A phenylalanine on one helix of NPr, a phosphocarrier protein from Enterobacterales, offers an aromatic patch at a site otherwise rich in aspartates. The binder set against it is an antibody Fv, numbered sequentially along each chain rather than by an antibody scheme. All structures and outcomes here are computed, and none has been confirmed by experiment.

Target sequence: MKTHEVIIRSEEGLHARPAADFVDKSISFTSKITLEKDGEIFNAKSITSVLSMGACKNDKIIIMADGADEAFAIADLTSLLNAVE

Starting heavy and light chains: VH: DVQLQESGPSLVKPSQTLSLTCSVTGDAALFLYWSWIRKFPGNRLEYMGYVSLFGSTYYNPSLKSRISITRDTSKNQYYLDLNSVTTEDTATYYCANRYLIYWGQGTLVTVSA VL: DIVLTQSPATLSVTPGNSVSLSCRASQSVSYHLHWYQQKSHESPRLLIKYIYVRESGIPSRFRGRGRGTRFRLSINSVETEDFGMYFCQQYYNDRITFGGGTKLEIK

A model of the two together, with the target as the first chain:
Amino acid sequence: MKTHEVIIRSEEGLHARPAADFVDKSISFTSKITLEKDGEIFNAKSITSVLSMGACKNDKIIIMADGADEAFAIADLTSLLNAVE
Amino acid sequence: DVQLQESGPSLVKPSQTLSLTCSVTGDAALFLYWSWIRKFPGNRLEYMGYVSLFGSTYYNPSLKSRISITRDTSKNQYYLDLNSVTTEDTATYYCANRYLIYWGQGTLVTVSA
Amino acid sequence: DIVLTQSPATLSVTPGNSVSLSCRASQSVSYHLHWYQQKSHESPRLLIKYIYVRESGIPSRFRGRGRGTRFRLSINSVETEDFGMYFCQQYYNDRITFGGGTKLEIK
């Protein structure tokens, strides 16, 4: 399992199109991918779960990936979130 | 478990519009972006573009003015329209998810007078 | 667009022997290089993602290696079920392209 903390940079937060792009990328990985915000766990492969997280700009979240492609999942998802500026 | 199935005509005349449907079943709600790909008789693969459940599209620039990819979210169906076809558009057409992990079985479309 | 060049175009092999298929990118694709197999009358099947990670259910005789612009797919002890087309594919800059393919056939 690999984990990585990110700060949400999008003005929209992790909603709408940023959320859809993140979920779609997450689904492409075999690894189990979860997000943590304020101690609560969310399914990164579920648009409903990600939207319910309510992540806004400047919020800290933890990406957690567990599986054969976990390192690439962390790298790609982190890059996706950082590129929003 | 995601299943994709292409459907549509197998023969289209030159200058007409090639129209195909991709039906997505199973855990389709987990997938937000869907793609079209084609394989020419010489085994060359070409990525054509995608549509999302929210209506976002990307089109391969080589097809830009001829291609339209749309969706009907109530039916979990995605559509390919390719205008003004020629015999060079004869290919097997596949639908797949954006990152090409799940593929339909493909449908051969022949463009012939 | 990033051009992927595969060689050879056709590779003839006796079952039991090992082969290596080449894919060269016109510019770096980082780790976004993937391999697909397509047998007659089937859809493409993802074999290896991110250069070397085998997809679920893929036999260990399939191995990928490479970095940057030069990549190889190795098949150790080719079995009769392995004959067909092999494509490399990249999506490094979200503009997905495929190599021209290598046909693996019985010698």

At the outset, the heavy chain covers the target helix running through Ala20, Asp21, Asp24 and Ser28, while the light chain meets Phe72, Asp76 and the loops around Thr30 and Asp69. Binder residues are marked heavy or light, and unmarked ones belong to NPr. Each step is compared with the working design, the best so far.

Step 1 combines heavy F31M, Y33Q and Y99D with light K49L. Heavy Phe31 rests on Ile27, heavy Tyr33 hydrogen-bonds to Asp21, heavy Tyr99 lies along Asp24, Lys25 and Ser28, and light Lys49 pairs with Asp69. The variant ranks far lower and is set aside. It has no reliable pose, so new contacts cannot be read and no single edit can be blamed.

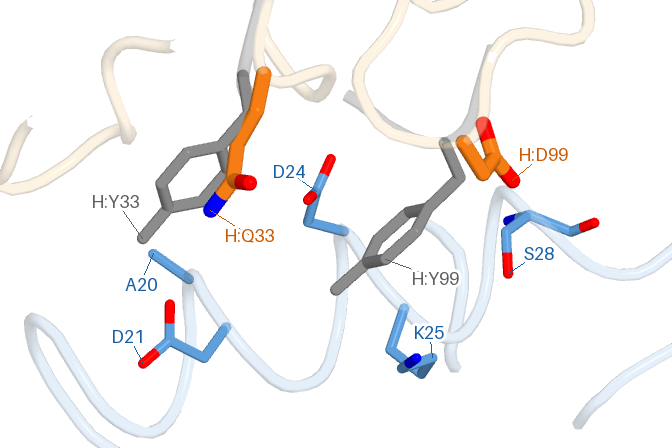
Heavy Y99D and Y33Q, laid onto the earlier pose near Asp21, Asp24, Lys25 and Ser28, with old side chains gray, new ones orange and target residues blue. In every panel, a dashed line is a polar contact in that particular model; the text counts only contacts that most of the models share.

Step 2 is heavy S52K, at a CDR-H2 serine with no stable contact. Predicted binding is improved, and the edit enters the working design. The lysine forms a salt bridge with Asp21, which heavy Arg98 gives up, and heavy Tyr33 adds hydrogen bonds to the helix. A long, positive side chain probably serves this carboxylate well from a position where serine cannot reach it.

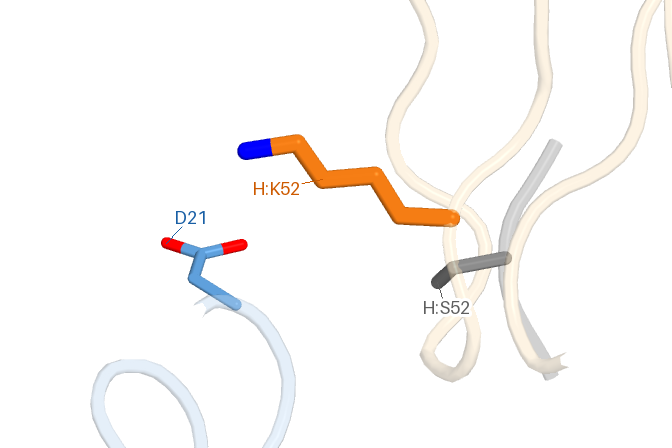
Heavy S52K beside Asp21.

Step 3 makes heavy L32S and Y33W with light Y31E and Y52S. Heavy Leu32 sits against Ala20, Val23 and Asp24, heavy Tyr33 bonds to Asp21 and Asp24, and both light tyrosines lean on Phe72, with light Tyr31 also bonding to Asp76. The result is a large predicted loss. Heavy Ser32 bonds to Asp24, but the tryptophan only grazes it, light Glu31 retains just Phe72, and light Ser52 falls out of contact. The heavy Lys52 bridge also goes, so the damage is plausibly shared.

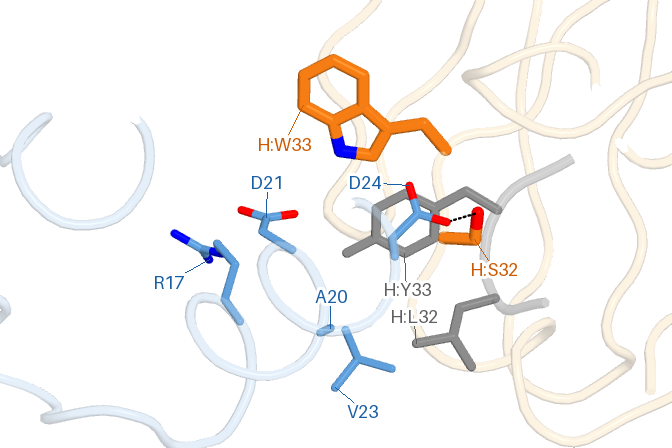
Heavy Y33W and L32S near Ala20, Asp21, Val23 and Asp24.

Step 4 tries heavy S56D, at another CDR-H2 serine that makes no lasting contact. Predicted binding is essentially unchanged, and the serine stays. The aspartate does form a salt bridge with Arg17, but pairing charges at an interface's edge may barely repay the cost of displacing their water.

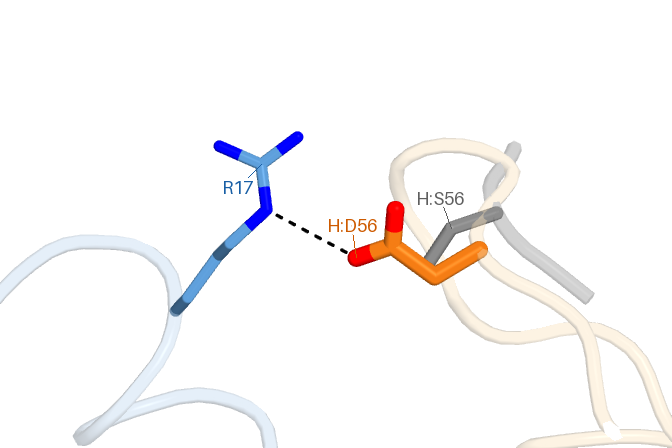
Heavy S56D beside Arg17.

In step 5, heavy L32H replaces the leucine lying against Ala20, Val23 and Asp24. The design ranks lower. Histidine merely brushes Asp24, which suggests that a flat, polar ring fits this largely nonpolar patch less well than a branched aliphatic chain.

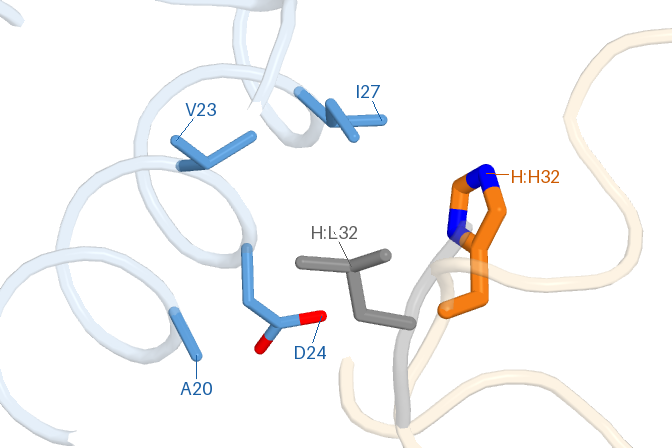
Heavy L32H among Ala20, Val23, Asp24 and Ile27.

Step 6 is heavy F54D, at a ring that lies over Ala16 and Arg17. Predicted binding is sharply reduced. The aspartate pairs with Arg17, yet the packing disappears, as does the bridge from heavy Lys52 to Asp21. An ion pair apparently cannot replace the broad surface of the ring.

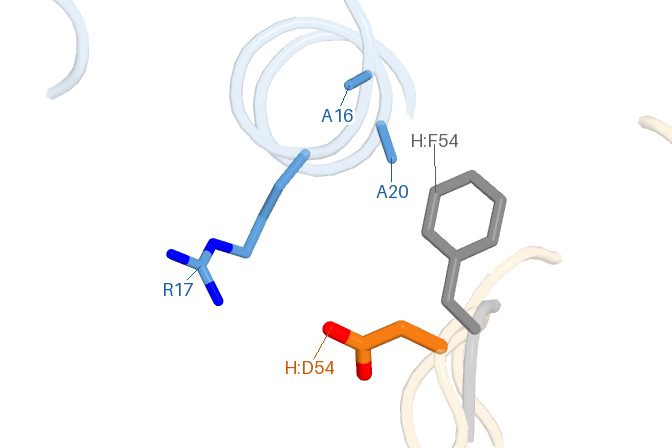
Heavy F54D near Ala16, Arg17 and Ala20.

Step 7 pairs heavy F31Y, at the ring resting on Ile27, with light H32F, at a histidine that hydrogen-bonds to Asp76. This variant ranks much lower. The new tyrosine still meets Ile27, whereas the new phenylalanine touches Asp76 without bonding to it, and light Tyr31 loses that residue too. Depriving a carboxylate of its donors is a likely cause, though the edits are not separated.

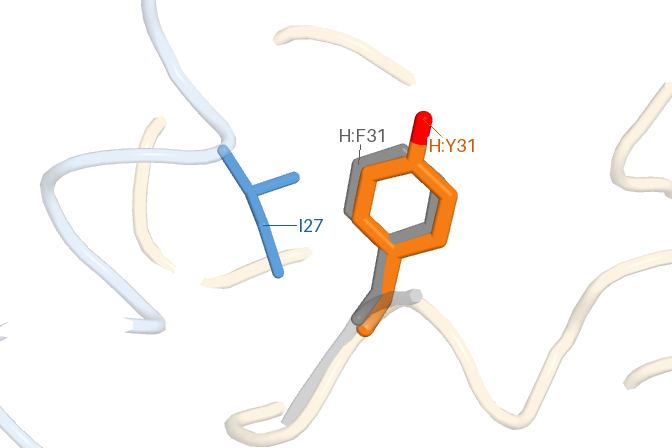
Heavy F31Y beside Ile27.

Step 8 returns to the ring over Ala16 and Arg17 with heavy F54L. A large predicted loss follows. Leucine hardly reaches Arg17, and contacts fade elsewhere, between heavy Phe31 and Ile27 and between light His32 and Asp76. Since a nonpolar replacement fares poorly just as a charged one does, the ring's size and flat shape seem to matter.

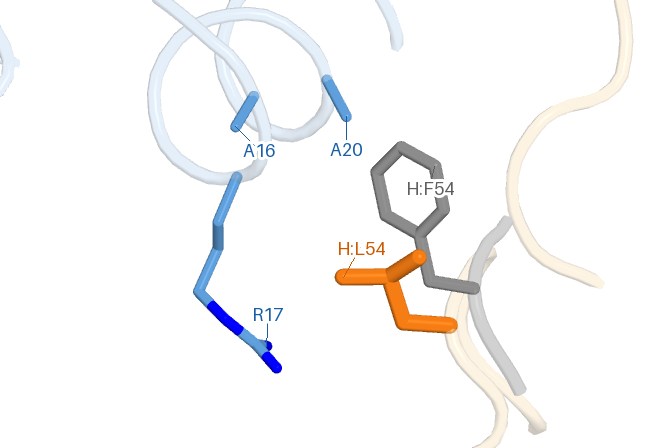
Heavy F54L near Ala16, Arg17 and Ala20.

Step 9 brings back heavy S56D alongside light I96T in CDR-L3, where neither old residue steadily touches NPr. The pair ranks higher, and both edits are carried forward. Heavy Asp56 again bridges to Arg17, light Thr96 makes no stable contact, and light Tyr91 gains a hydrogen bond to Lys25. Because S56D alone was neutral, the threonine seems to contribute indirectly, perhaps by adjusting its loop.

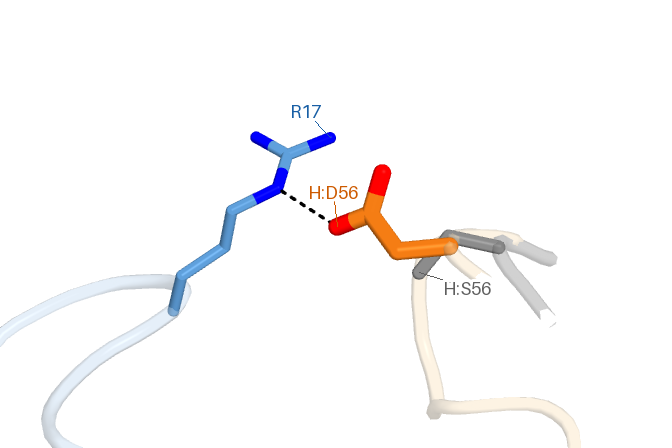
Heavy S56D, from the paired variant, beside Arg17.

Step 10 makes heavy Y33S and I101Q. The tyrosine packs and bonds along Ala20, Asp21 and Asp24, and the CDR-H3 isoleucine touches Ser28. The ranking hardly moves, so neither edit is adopted here. Serine bonds to Asp24, glutamine bonds to the Ser28 backbone, and heavy Arg98 bridges to Asp21 and Asp24. These polar links may roughly offset the loss of the ring and of light Tyr91's bond to Lys25.

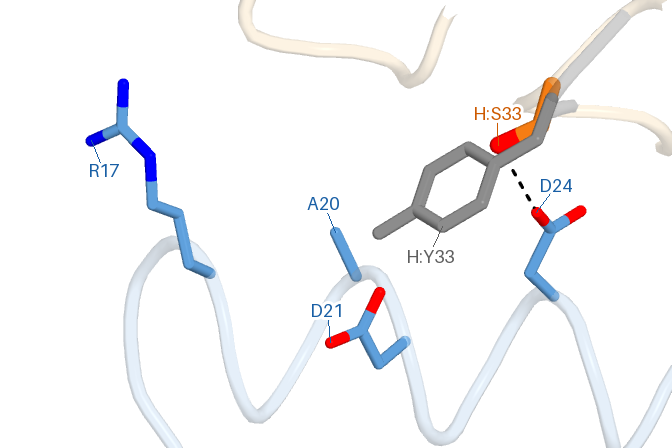
Heavy Y33S near Ala20, Asp21 and Asp24.

Step 11 combines heavy D56Q and R98L with light K49Q and S56I. Heavy Asp56 pairs with Arg17 and light Lys49 with Asp69, while heavy Arg98 only skims Asp24 and light Ser56 skims Thr30. Predicted binding drops steeply. Both glutamines and the leucine make only faint contact, and the isoleucine has no steady partner. Removing charges that complement the target is a reasonable explanation, but their shares are unknown.

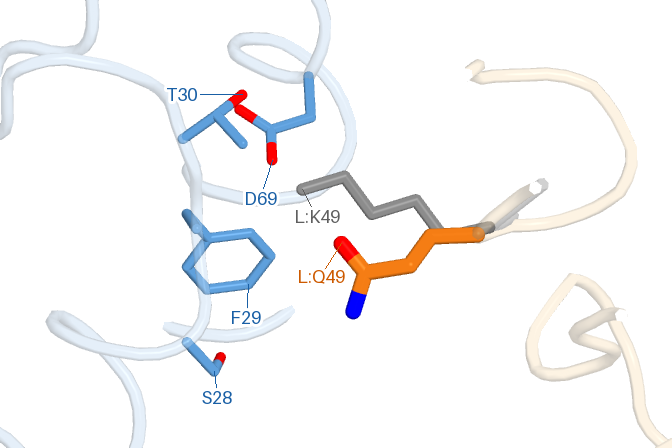
Light K49Q near Ser28, Phe29, Thr30 and Asp69.

Step 12 joins heavy F54Q, at the ring covering Ala16 and Arg17, to light E55Y, at a glutamate just touching Thr30. The design ranks far lower. The tyrosine settles against Thr30, but the glutamine only grazes Ala16, Arg17 and Ala20, and heavy Leu53 leaves Ala20. Given steps 6 and 8, the missing ring is the likelier cause.

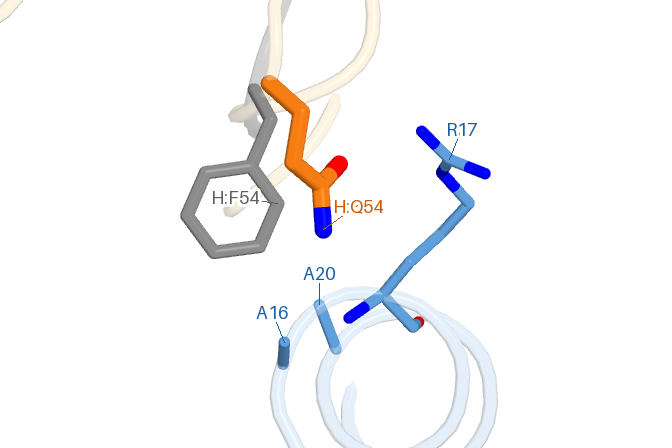
Heavy F54Q near Ala16, Arg17 and Ala20.

Step 13 repeats heavy Y33S and I101Q and adds heavy L100G and light Y91D. Heavy Tyr33 spans Ala20, Asp21 and Asp24, heavy Ile101 touches Ser28, heavy Leu100 has no stable contact, and light Tyr91 bonds to Lys25. This brings a predicted gain, and all four edits join the working design. Heavy Ser33 bonds to Asp24, heavy Gln101 bonds to the Ile27 backbone, heavy Arg98 bridges to Asp24, and heavy Phe54 extends onto Ala20. The additions that distinguish this from step 10 make no steady contact themselves, so they may act through loop shape or nearby charge.

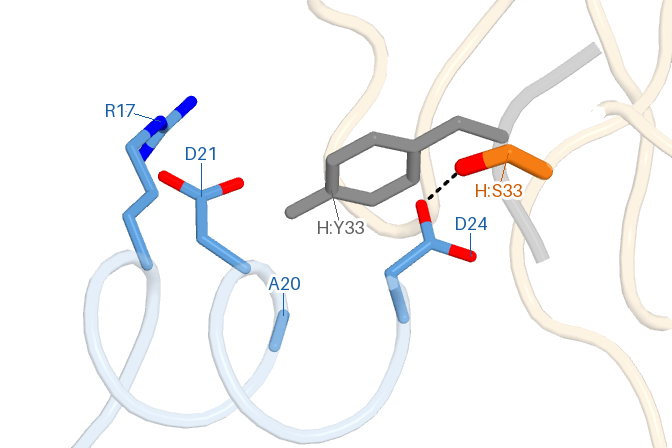
Heavy Y33S, from the four-edit variant, near Ala20, Asp21 and Asp24.

Step 14 makes heavy S33Y and light Y50R. The serine bonds to Asp24, and the tyrosine bonds to Ser28 while lying against Phe29 and Phe72. Predicted binding is reduced. Heavy Tyr33 recovers much of its former contact, and the arginine keeps light Tyr50's partners and adds a bridge to Asp76. However, it comes close to the like charge of Lys25, and light His32 loses Asp76. Either could outweigh the new bridge, though the heavy edit may contribute too.

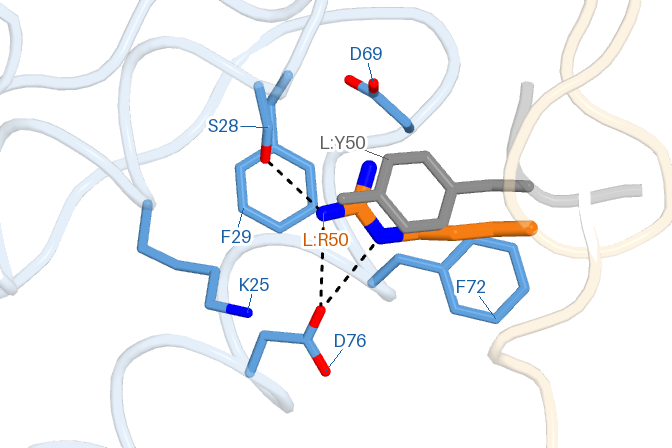
Light Y50R among Lys25, Ser28, Phe29, Phe72 and Asp76.

Step 15 combines heavy L32H and F54L. The leucine now contacts Ala20, Val23, Asp24 and Ile47, and the phenylalanine covers Ala16, Arg17 and Ala20. The predicted loss is large. Histidine keeps Val23 and Ile47, the new leucine keeps Arg17, and neither holds Ala20. As in steps 5 and 8, poorer nonpolar packing is the probable reason.

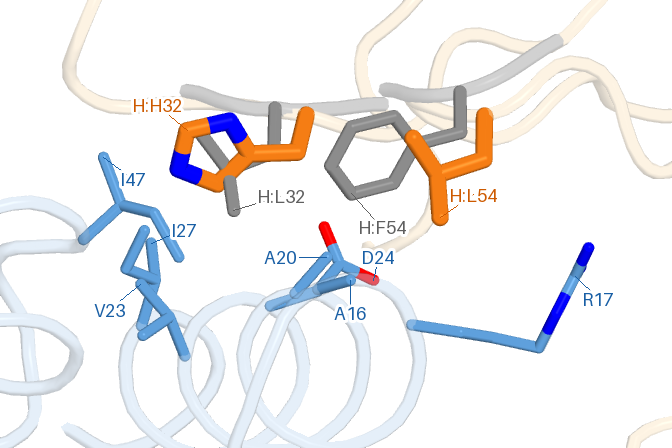
Heavy L32H and F54L near Ala16, Arg17, Ala20, Val23 and Ile47.

Step 16 tries heavy Y99T, at a ring lying on Asp24 and Ser28, with light E55S, at the glutamate skimming Thr30. Predicted binding stays about level, and the working design is retained. Threonine still touches Ser28, the serine has no steady partner, and light Lys49 lets go of Thr30. These contacts appear to be comparatively dispensable.

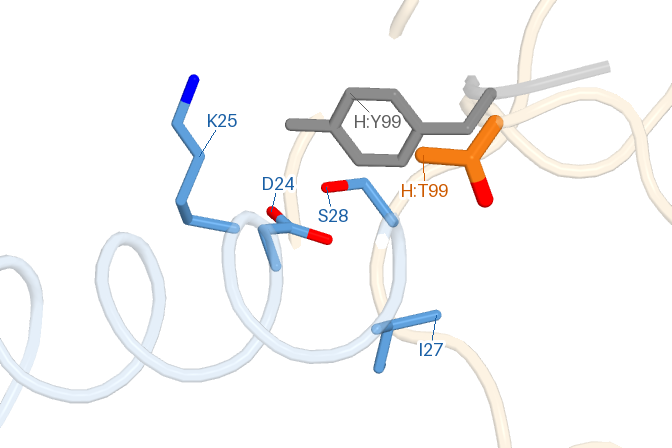
Heavy Y99T near Asp24 and Ser28.

Step 17 is heavy D56P, at the aspartate that packs against Arg17 and pairs with it. The variant ranks far lower. Proline scarcely meets Arg17, and contacts vanish between heavy Leu53 and Ala20, light His32 and Asp76, and light Asp94 and Lys25. Serine and aspartate ranked alike in step 4, so the lost bridge may be only part of the cause, with proline's rigid backbone perhaps distorting CDR-H2.

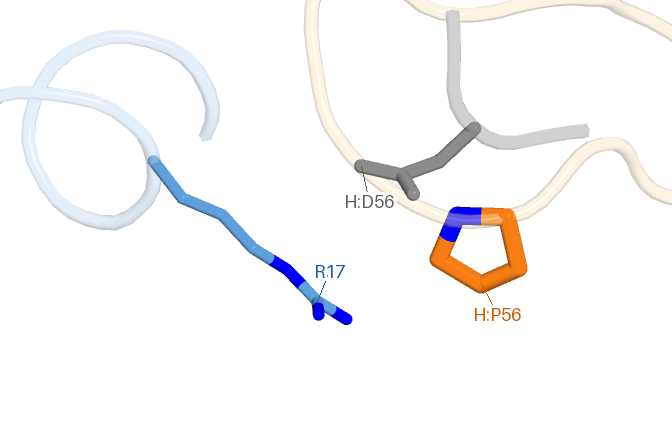
Heavy D56P beside Arg17.

The best design is the one from step 13, which ranks far higher than the start and has a confidently predicted interface. It carries heavy Y33S, S52K, S56D, L100G and I101Q with light Y91D and I96T.

Final heavy and light chains: VH: DVQLQESGPSLVKPSQTLSLTCSVTGDAALFLSWSWIRKFPGNRLEYMGYVKLFGDTYYNPSLKSRISITRDTSKNQYYLDLNSVTTEDTATYYCANRYGQYWGQGTLVTVSA VL: DIVLTQSPATLSVTPGNSVSLSCRASQSVSYHLHWYQQKSHESPRLLIKYIYVRESGIPSRFRGRGRGTRFRLSINSVETEDFGMYFCQQDYNDRTTFGGGTKLEIK

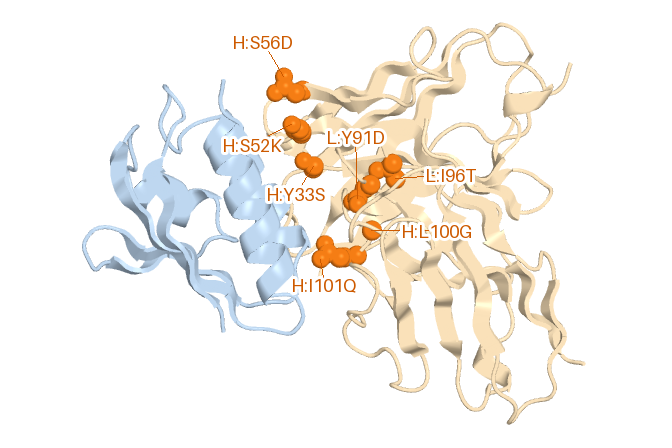
The final complex, with NPr pale blue, the antibody pale orange and side chains that differ from the start as orange spheres.

Against NPr, the predictions favor well-shaped nonpolar packing surrounded by matched charges. The clearest preferences are an aromatic ring at heavy 54, over Ala16, Arg17 and Ala20, and an aliphatic side chain at heavy 32, against Ala20, Val23 and Ile47. Lysine at heavy 52 suits Asp21, while heavy Ser33 and Arg98 serve Asp24. Aspartate at heavy 56 complements Arg17, although it gives no predicted gain alone.

On the light chain, the favored design keeps tyrosines 31, 50 and 52 around Phe72, with light Tyr31 and His32 donating hydrogen bonds to Asp76, though these positions are only edited in combination. Heavy 99 and light 55 appear to tolerate smaller residues. The predictions argue against replacing the heavy 54 ring, placing histidine at heavy 32 or proline at heavy 56, and, less certainly, stripping donors from Asp76 or bringing a positive charge near Lys25. A new salt bridge is not enough by itself, and it is best judged by what happens to the packing around it.